The surface this nanobody covers on a bacterial HigB family toxin, from a type II toxin-antitoxin system, spans a sheet of hydrophobic and charged side chains, a short helix and the C-terminal tail.

Target sequence: MRIISKKTLKDFYKNPKYIDSKSALESWHKEVLKQDWSNPNEIKEMYRSASIIGDEKVVFNISGNKYRLIVTVNYYAKIVFVKFIETHKQYDKIDIKDL

Starting binder: QVQLVESGGGVVQPGRSLRLSCAASGFTDFVYEEGWYRQAPGKQRELVASIKSITGSTNYADSVKGRFTISRDNSKNTMYLQMNSLKPEDTAVYYCARLSRGFGYNAPLYTYWGQGTQVTVSS

Structure prediction before any mutation:
């Protein structure tokens, strides 16, 4: 797969608060570069803990359950778009009734 | 052009069932949670049921526990509310809601609302 972009990963783990994500994010990046995913099932076969959200949105668990990496995938163009990274704790604080 | 479109409302007798659908289209954002709210005349809007995007964790108002079930079909980008054992107290306009964010740095959270569908439970 092409990955757009590694800069988004670097900008996240350059923050000292998130430096422990660096090794796992770099390993994820290297592994995904080798892949040729045609559908979400192929992602789930390799990354059993990944979540498929809607048609093209995929959530990977990074450093166990500490970080969530949100991407979109164009299966035809073979591109993974890195959208954002957040902590599991940041996700859990978000509640529809509080907004 | 983003849209949430409810369907499946109507007039039914007490004890009957309805299934509401909420179809989402045109969204390019990341959904955190989706839910059903209802508003009866002269009352405040209340959360009926919600479902989180990643975990699938559900939450229900006490008044509907055991009778209503929220679910999601990711392939159709559609959320459902199965309403069983309907009571006159369930009469309201039902709204679907979507809590999401954009993909930029520090993008704000947004709540999107459907137009509502009327559910009337009367003999």
């Amino acid at each position: 797969m092409r990955i757009i972009s590694k800069k988004t990963l670097k900008d996240f783990y350059k923050n000292p608060k998130y430096i422990d994500s660096k090794s796992a994010l770099e390993s994820w990046h290297k592994e995904v570069l080798k892949q040729d995913w045609s559908n979400p099932n192929e992602i789930k076969e390799m990354y059993r803990s990944a979540s498929i959200i809607g048609d093209e949105k995929v959530v990977f668990n990074i450093s166990g359950n500490k970080y969530r990496l949100i991407v979109t995938v164009n299966y035809y163009a073979k591109i993974v778009f890195v959208k954002f990274i957040e902590t599991h704790k940041q996700y859990d604080k978000i509640d529809i009734k509080d907004l | 052009q983003v849209q949430l479109v409810e369907s499946g409302g109507g007039v039914v007798q007490p004890g009957r069932s309805l299934r509401l659908s909420c179809a989402a289209s045109g969204f390019t954002d990341f959904v955190y949670e989706e839910g059903w709210y209802r508003q009866a005349p002269g009352k405040q809007r209340e959360l009926v049921a919600s479902i989180k995007s990643i975990t699938g964790s559900t939450n229900y108002a006490d008044s509907v526990k055991g009778r209503f079930t929220i679910s999601r079909d990711n392939s159709k980008n559609t959320m459902y509310l199965q309403m069983n054992s309907l009571k006159p107290e369930d009469t309201a306009v039902y709204y679907c809601a979507r809590l999401s964010r954009g993909f930029g740095y520090n993008a704000p959270l947004y709540t999107y609302w459907g137009q509502g569908t009327q559910v009337t439970v009367s003999s």

The structures and outcomes here are all model predictions, untested by experiment. Numbering runs sequentially along each chain, without an antibody scheme. Every substitution is in the binder, and each mutant is built on and compared with the best design so far, the incumbent.

Problem: Binder N59, in CDR2, only grazes target K97. Would you expect N59G to loosen the binder's hold?

Solution: Yes, the predicted hold loosens. G59 makes no steady contact, and binder F103 leaves target K57, although binder R101 gains a salt bridge to target E86. Glycine may make CDR2 too flexible. The starting design stays.

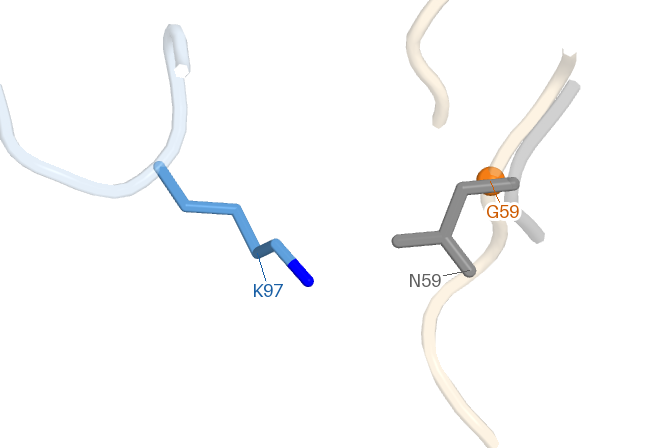
N59G beside target K97, with the old side chain gray, the new residue orange and the target blue. These views use one predicted model apiece and draw its polar contacts as dashes; the description keeps to bonds found in a majority of the models.

Problem: In CDR1, D29 brushes target K57, while F30 rests on target V59, I70 and F84. Do D29S and F30V together strengthen, weaken or preserve binding?

Solution: They weaken it greatly, by this estimate, leaving no reliable pose. Valine probably cannot fill the hydrophobic patch as the ring does, though D29S may contribute.

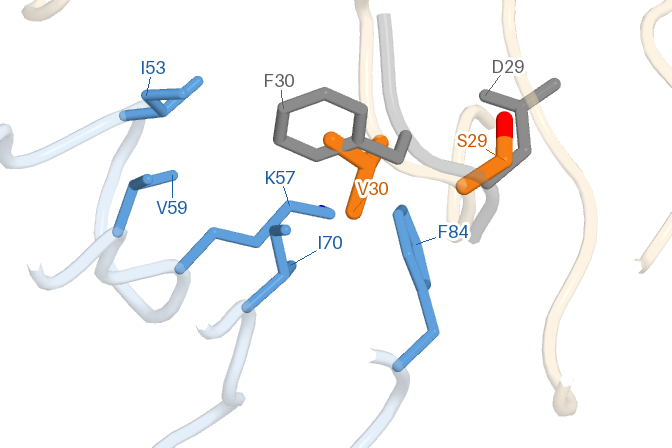
F30V and D29S near target I53, K57, V59, I70 and F84.

Problem: In CDR3, F103 lies against target K57, T72, K83 and F84, and T111 skims target L99. How would binding shift with F103L and T111I?

Solution: It would probably strengthen, and both substitutions carry forward. L103 keeps target K57 and K83, while I111 just reaches target I96. Leucine may fit the lysines' hydrocarbon stems more comfortably, but neither change is tested alone.

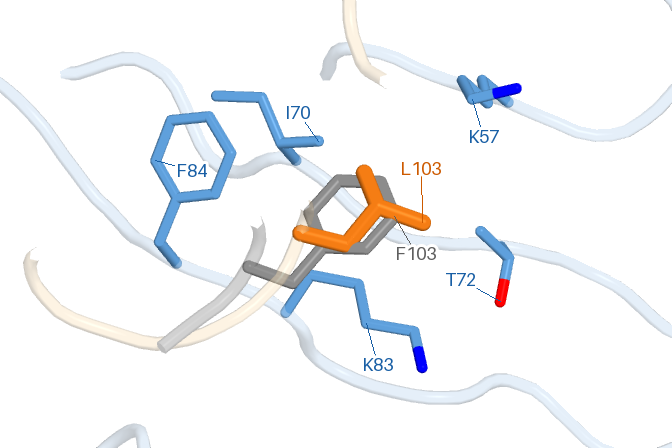
F103L among target K57, I70, T72, K83 and F84.

Problem: Binder E33 sits near the like charge of target D95, touching target I96 and hydrogen bonding to its backbone. Binder L103 meets target K57 and K83, and L109 meets target I94. Is E33L with L103G and L109G an upgrade?

Solution: No, it is a large predicted downgrade, with no dependable placement. The glycines remove packing and probably slacken CDR3, while leucine cannot make glutamate's side-chain hydrogen bond.

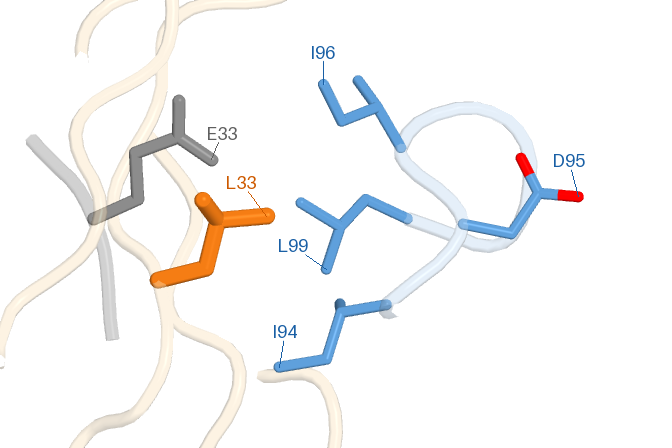
E33L beside target I94, D95, I96 and L99.

Problem: Binder F30 covers target I53, V59, I70 and F84, S50 grazes target I96, and R101 leans on target F84. Would you expect F30Y, S50M and R101Y to loosen the hold?

Solution: Yes, it loosens sharply in the prediction, and the pose becomes uncertain. A hydroxyl in the hydrophobic patch could be costly, as could extra bulk at the other positions.

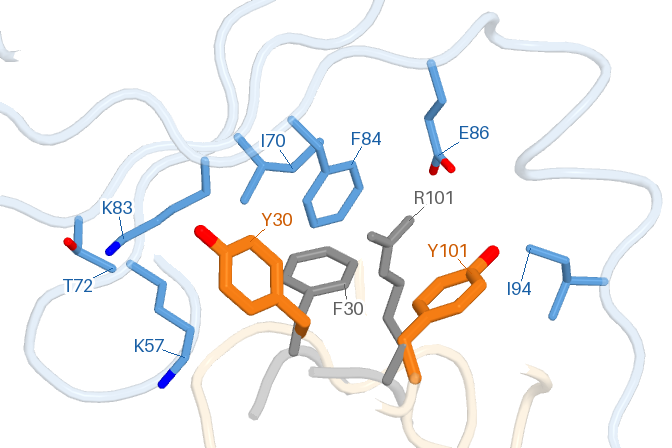
F30Y and R101Y overlaid on the earlier pose, near target I70, F84 and E86.

Problem: Binder A97, at the base of CDR3, has only glancing contact with target I96. What is your best estimate of the effect of A97S?

Solution: Binding weakens greatly, by this estimate. S97 grazes the same residue, so the contacts do not explain the loss. A polar group may be unwelcome at this position.

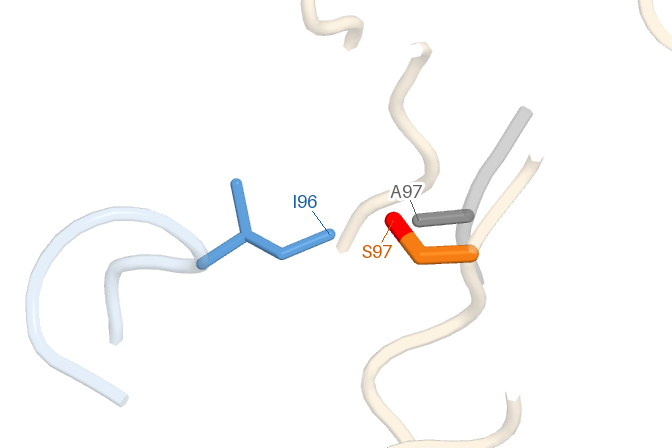
A97S next to target I96.

Problem: Binder L103 touches target K57 and K83, Y105 has no steady partner, and L109 touches target I94. How would binding shift with L103I, Y105N and L109F?

Solution: It would likely weaken. N105 hydrogen bonds to the backbone of target T8 and I85 and touches F12, and F109 adds target L99. However, I103 keeps only target K83, and binder Y37 and L99 lose packing on target I96 and I94, respectively. The gains may come at the expense of the existing grip on the tail.

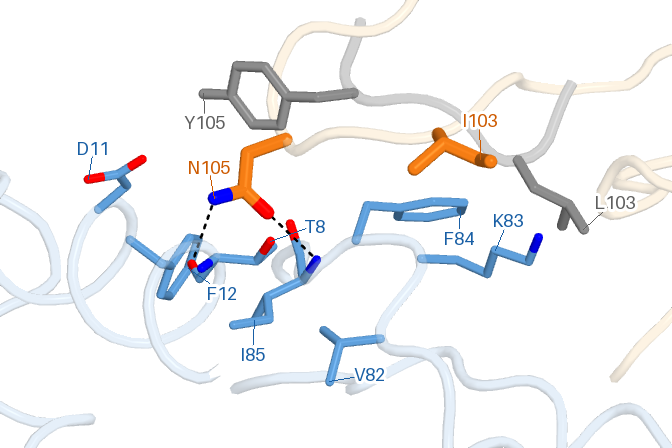
L103I and Y105N near target T8, F12, K83 and I85.

Problem: The backbone of binder D29 hydrogen bonds to target K57. Binder K52 touches target Y91 and bonds to the backbone of I94, and binder L99 nestles among target I94, I96 and L99. Is D29Y with K52T and L99H an upgrade?

Solution: No, the model gives a steep downgrade and no trustworthy pose. Threonine is probably too short for lysine's bond, and histidine too polar for the tail's hydrophobic cluster.

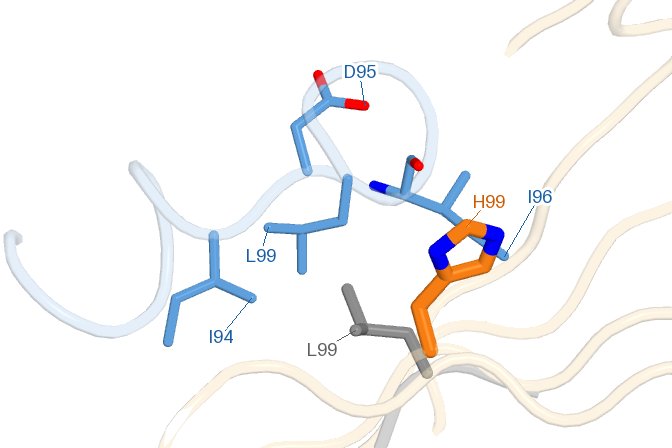
L99H overlaid on the earlier pose, with target I94, D95, I96 and L99.

Problem: Binder K52 holds target Y91 and I94, while L103 lies along target K57 and K83. Would you expect K52W and L103Q to loosen the hold?

Solution: Yes, the computed hold is far looser, with no clear docking position. Tryptophan may crowd a site that suits slender lysine, and glutamine offers less hydrophobic surface than leucine.

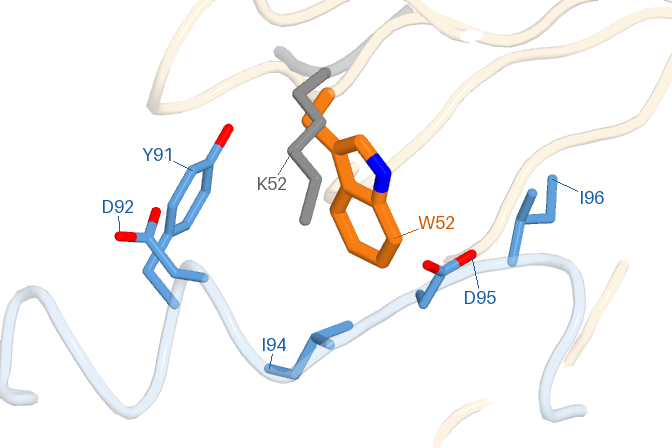
K52W overlaid on the earlier pose, near target Y91, D92, I94 and D95.

Problem: Binder G35 skims target I96, S53 hydrogen bonds to target Y91, and binder L99 sits against the hydrophobic tail. Do G35Q, S53D and L99E strengthen, weaken or preserve binding?

Solution: They weaken it severely, by this estimate, and the complex is poorly defined. Burying glutamate among nonpolar residues is a plausible cause, alongside crowding from glutamine.

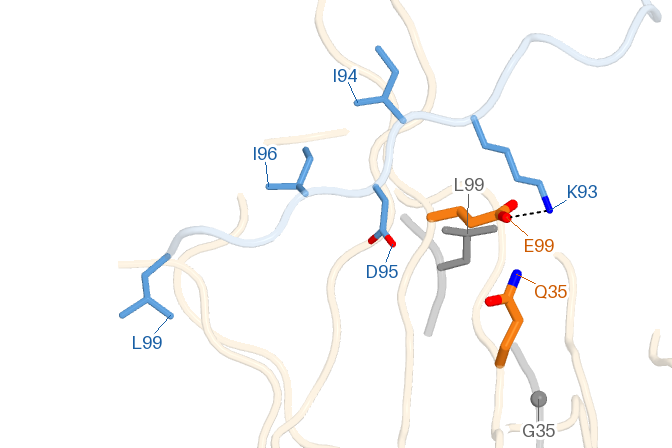
L99E and G35Q near target I94, D95, I96 and L99.

Problem: Binder E33 bonds to the backbone of target I96 near D95, and L103 touches target K57 and K83. How would binding shift with E33I and L103G?

Solution: It would likely weaken. I33 packs against target I94, D95 and I96 but loses the hydrogen bond, and G103 scarcely reaches target K83. These losses seem to outweigh the relief of repulsion and a new backbone bond between binder G104 and target K83.

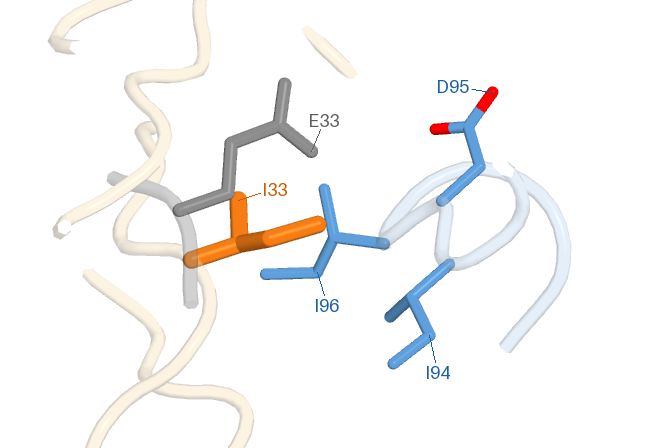
E33I beside target I94, D95 and I96.

Problem: In the incumbent, N59 has no lasting target contact. Is N59T an upgrade?

Solution: No, it is a predicted sideways move, and the incumbent stays. T59 finds no partner either. This peripheral position appears to tolerate threonine better than glycine.

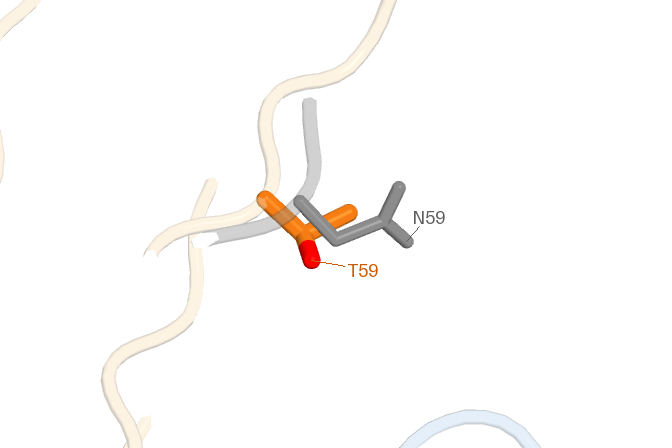
N59T, with no target residue close enough to draw.

Problem: Binder E33 touches target I96 and bonds to its backbone, close to acidic D95. Would you expect E33S to loosen the hold?

Solution: No, the modelled hold tightens, and E33S carries forward. S33 keeps both interactions with target I96 and packs against D95. Binder K52 gains contact with target D95 and a bond to the backbone of Y91, while binder F30 trades target V59 for Y91. Serine probably removes repulsion while preserving the hydrogen bond, which leucine and isoleucine side chains cannot make.

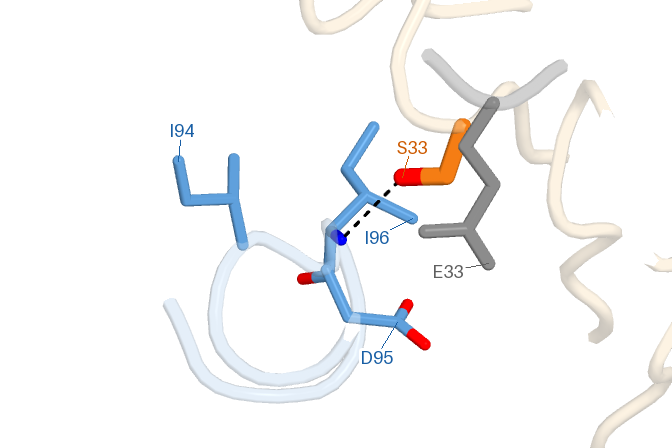
E33S beside target I94, D95 and I96.

Problem: Binder S33 engages target D95 and I96, binder L99 touches target I94, D95, I96 and L99, and binder L103 meets target K57 and K83. What is your best estimate for S33T, L99D and L103F?

Solution: Estimated binding weakens greatly, and no convincing pose emerges. Aspartate against the hydrophobic tail, near target D95, is the likeliest cause, though it is not isolated.

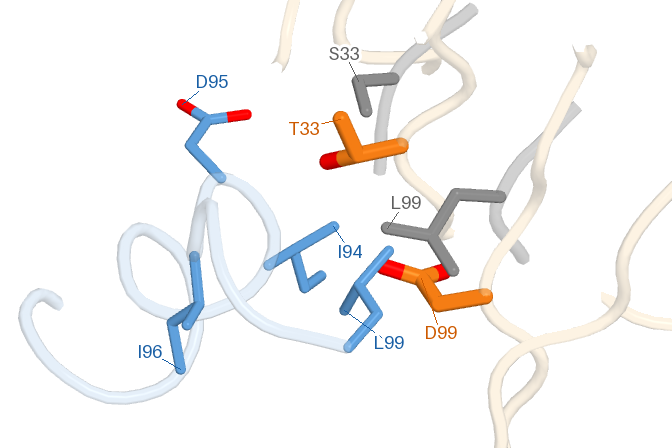
L99D and S33T with target I94, D95, I96 and L99.

Problem: Binder T28 and D29 both brush target K57, and R101 lies on target F84. How would binding shift with T28E, D29E and R101L?

Solution: It would likely weaken a great deal, with the binder's placement in doubt. Leucine may lack arginine's reach across target F84 and its attraction to nearby E86, but the contacts leave the cause open.

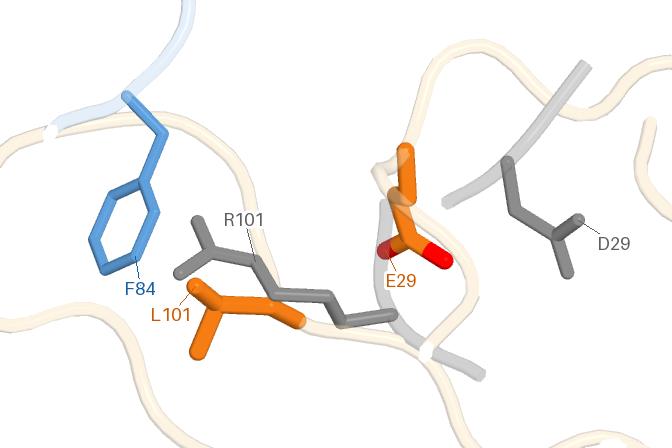
R101L and D29E with target F84.

Problem: Binder D29 grazes target K57, S33 fits against target D95 and I96, and T55 skims target R68 and Y91. Is D29Q with S33Y and T55V an upgrade?

Solution: No, it is a major computed downgrade, without a reliable pose. Tyrosine is probably too bulky for serine's place against the tail, although the other substitutions may share responsibility.

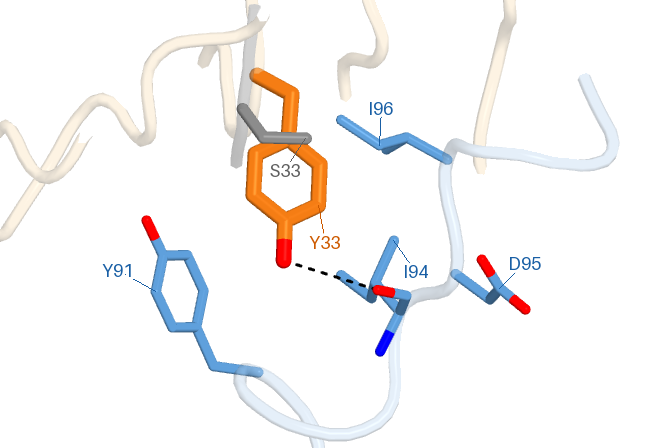
S33Y near target Y91, I94, D95 and I96.

Problem: Binder K52 bonds to the backbone of target Y91 and I94 and touches Y91 and D95, while binder S53 hydrogen bonds to target Y91. Would you expect K52H and S53V to loosen the hold?

Solution: Yes, it is predicted to loosen. H52 preserves lysine's contacts, but V53 exchanges its bonds to target Y91 for packing on target I53, and binder I54 loses its bond to Y91 too. That thinner network may explain the decline.

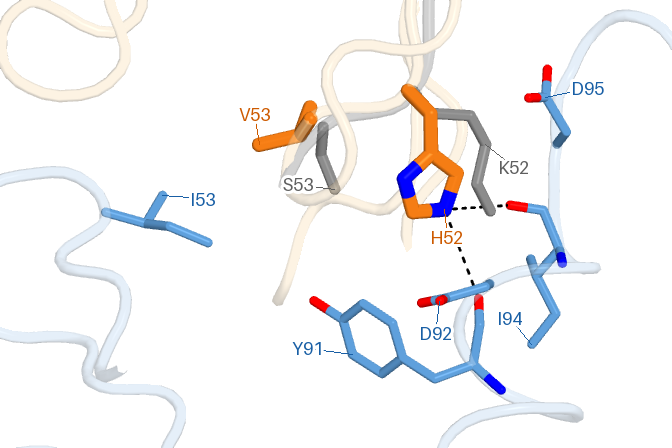
K52H and S53V near target I53, Y91, I94 and D95.

Problem: Binder I54 touches target I53, V59 and Y91, with a backbone bond to Y91. Binder N59 now touches target K97, and I111 has no steady partner. Do I54L, N59T and I111T strengthen, weaken or preserve binding?

Solution: They strengthen it, by this estimate, and all carry forward. L54 adds target R68, T59 keeps target K97, and the restored T111 packs against target L99. Binder S33 gains a hydrogen bond to target D95, though binder S53 loses one to Y91. Leucine's shape may suit the sheet better, but no single substitution can take the credit.

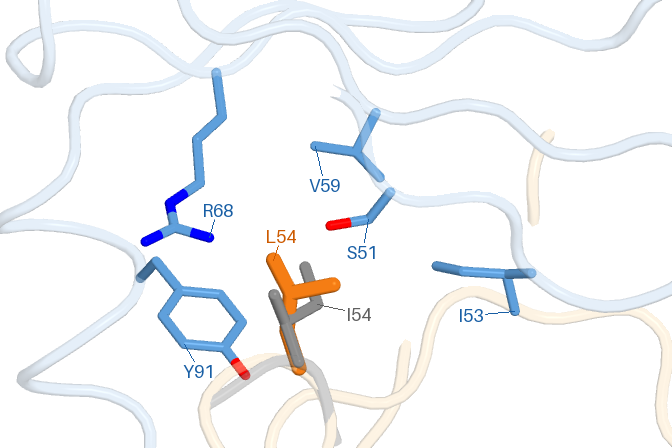
I54L among target S51, I53, V59, R68 and Y91.

Problem: Binder Y32 hydrogen bonds to target E86 and, through its backbone, Y91, packing on both and on I94. Binder K52 bonds to the backbone of target Y91 and I94. How would binding shift with Y32H and K52F?

Solution: It would likely weaken drastically, leaving the pose unresolved. Histidine may fall short of target E86, and phenylalanine's side chain cannot replace lysine's hydrogen bonds.

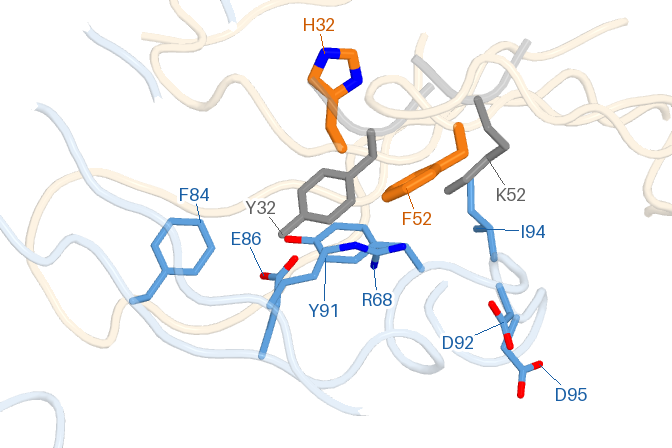
K52F and Y32H overlaid on the earlier pose, near target E86, Y91, I94 and D95.

The best design carries E33S, I54L, N59T and F103L, with position 111 back at threonine, and is predicted to bind far better than the start, in a confidently modelled pose.

Final binder: QVQLVESGGGVVQPGRSLRLSCAASGFTDFVYSEGWYRQAPGKQRELVASIKSLTGSTTYADSVKGRFTISRDNSKNTMYLQMNSLKPEDTAVYYCARLSRGLGYNAPLYTYWGQGTQVTVSS

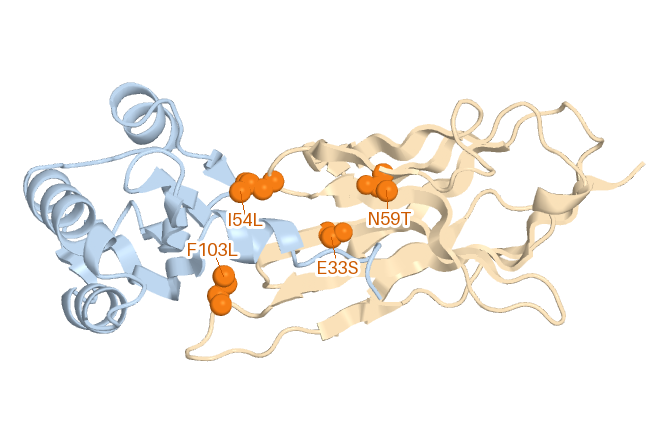
The whole final complex, with the target pale blue, the binder pale orange and side chains that differ from the start as orange spheres.

The predictions favor hydrophobic cover on both sheet and tail. On the sheet, binder F30 supplies a ring for target I53, I70 and F84, while binder L54 reaches target V59 and R68. Binder R101 lies on target F84, and binder L103 along target K57 and K83. On the tail, binder L99, L109 and the small A97 give target I94 and I96 nonpolar neighbors.

They also favor hydrogen bonds around these patches: binder Y32 to target E86, binder K52 to the backbone of target Y91 and I94, and binder Y37 and a small, neutral S33 to the backbone of target I96.

The predictions argue against an acid at binder position 33, serine at 97 and glycine at 59, each tested alone. Less certainly, because the substitutions come in groups, they discourage polar or charged residues at 99, large aromatics at 33 or 52, replacing F30, and stripping CDR3 leucines down to glycine.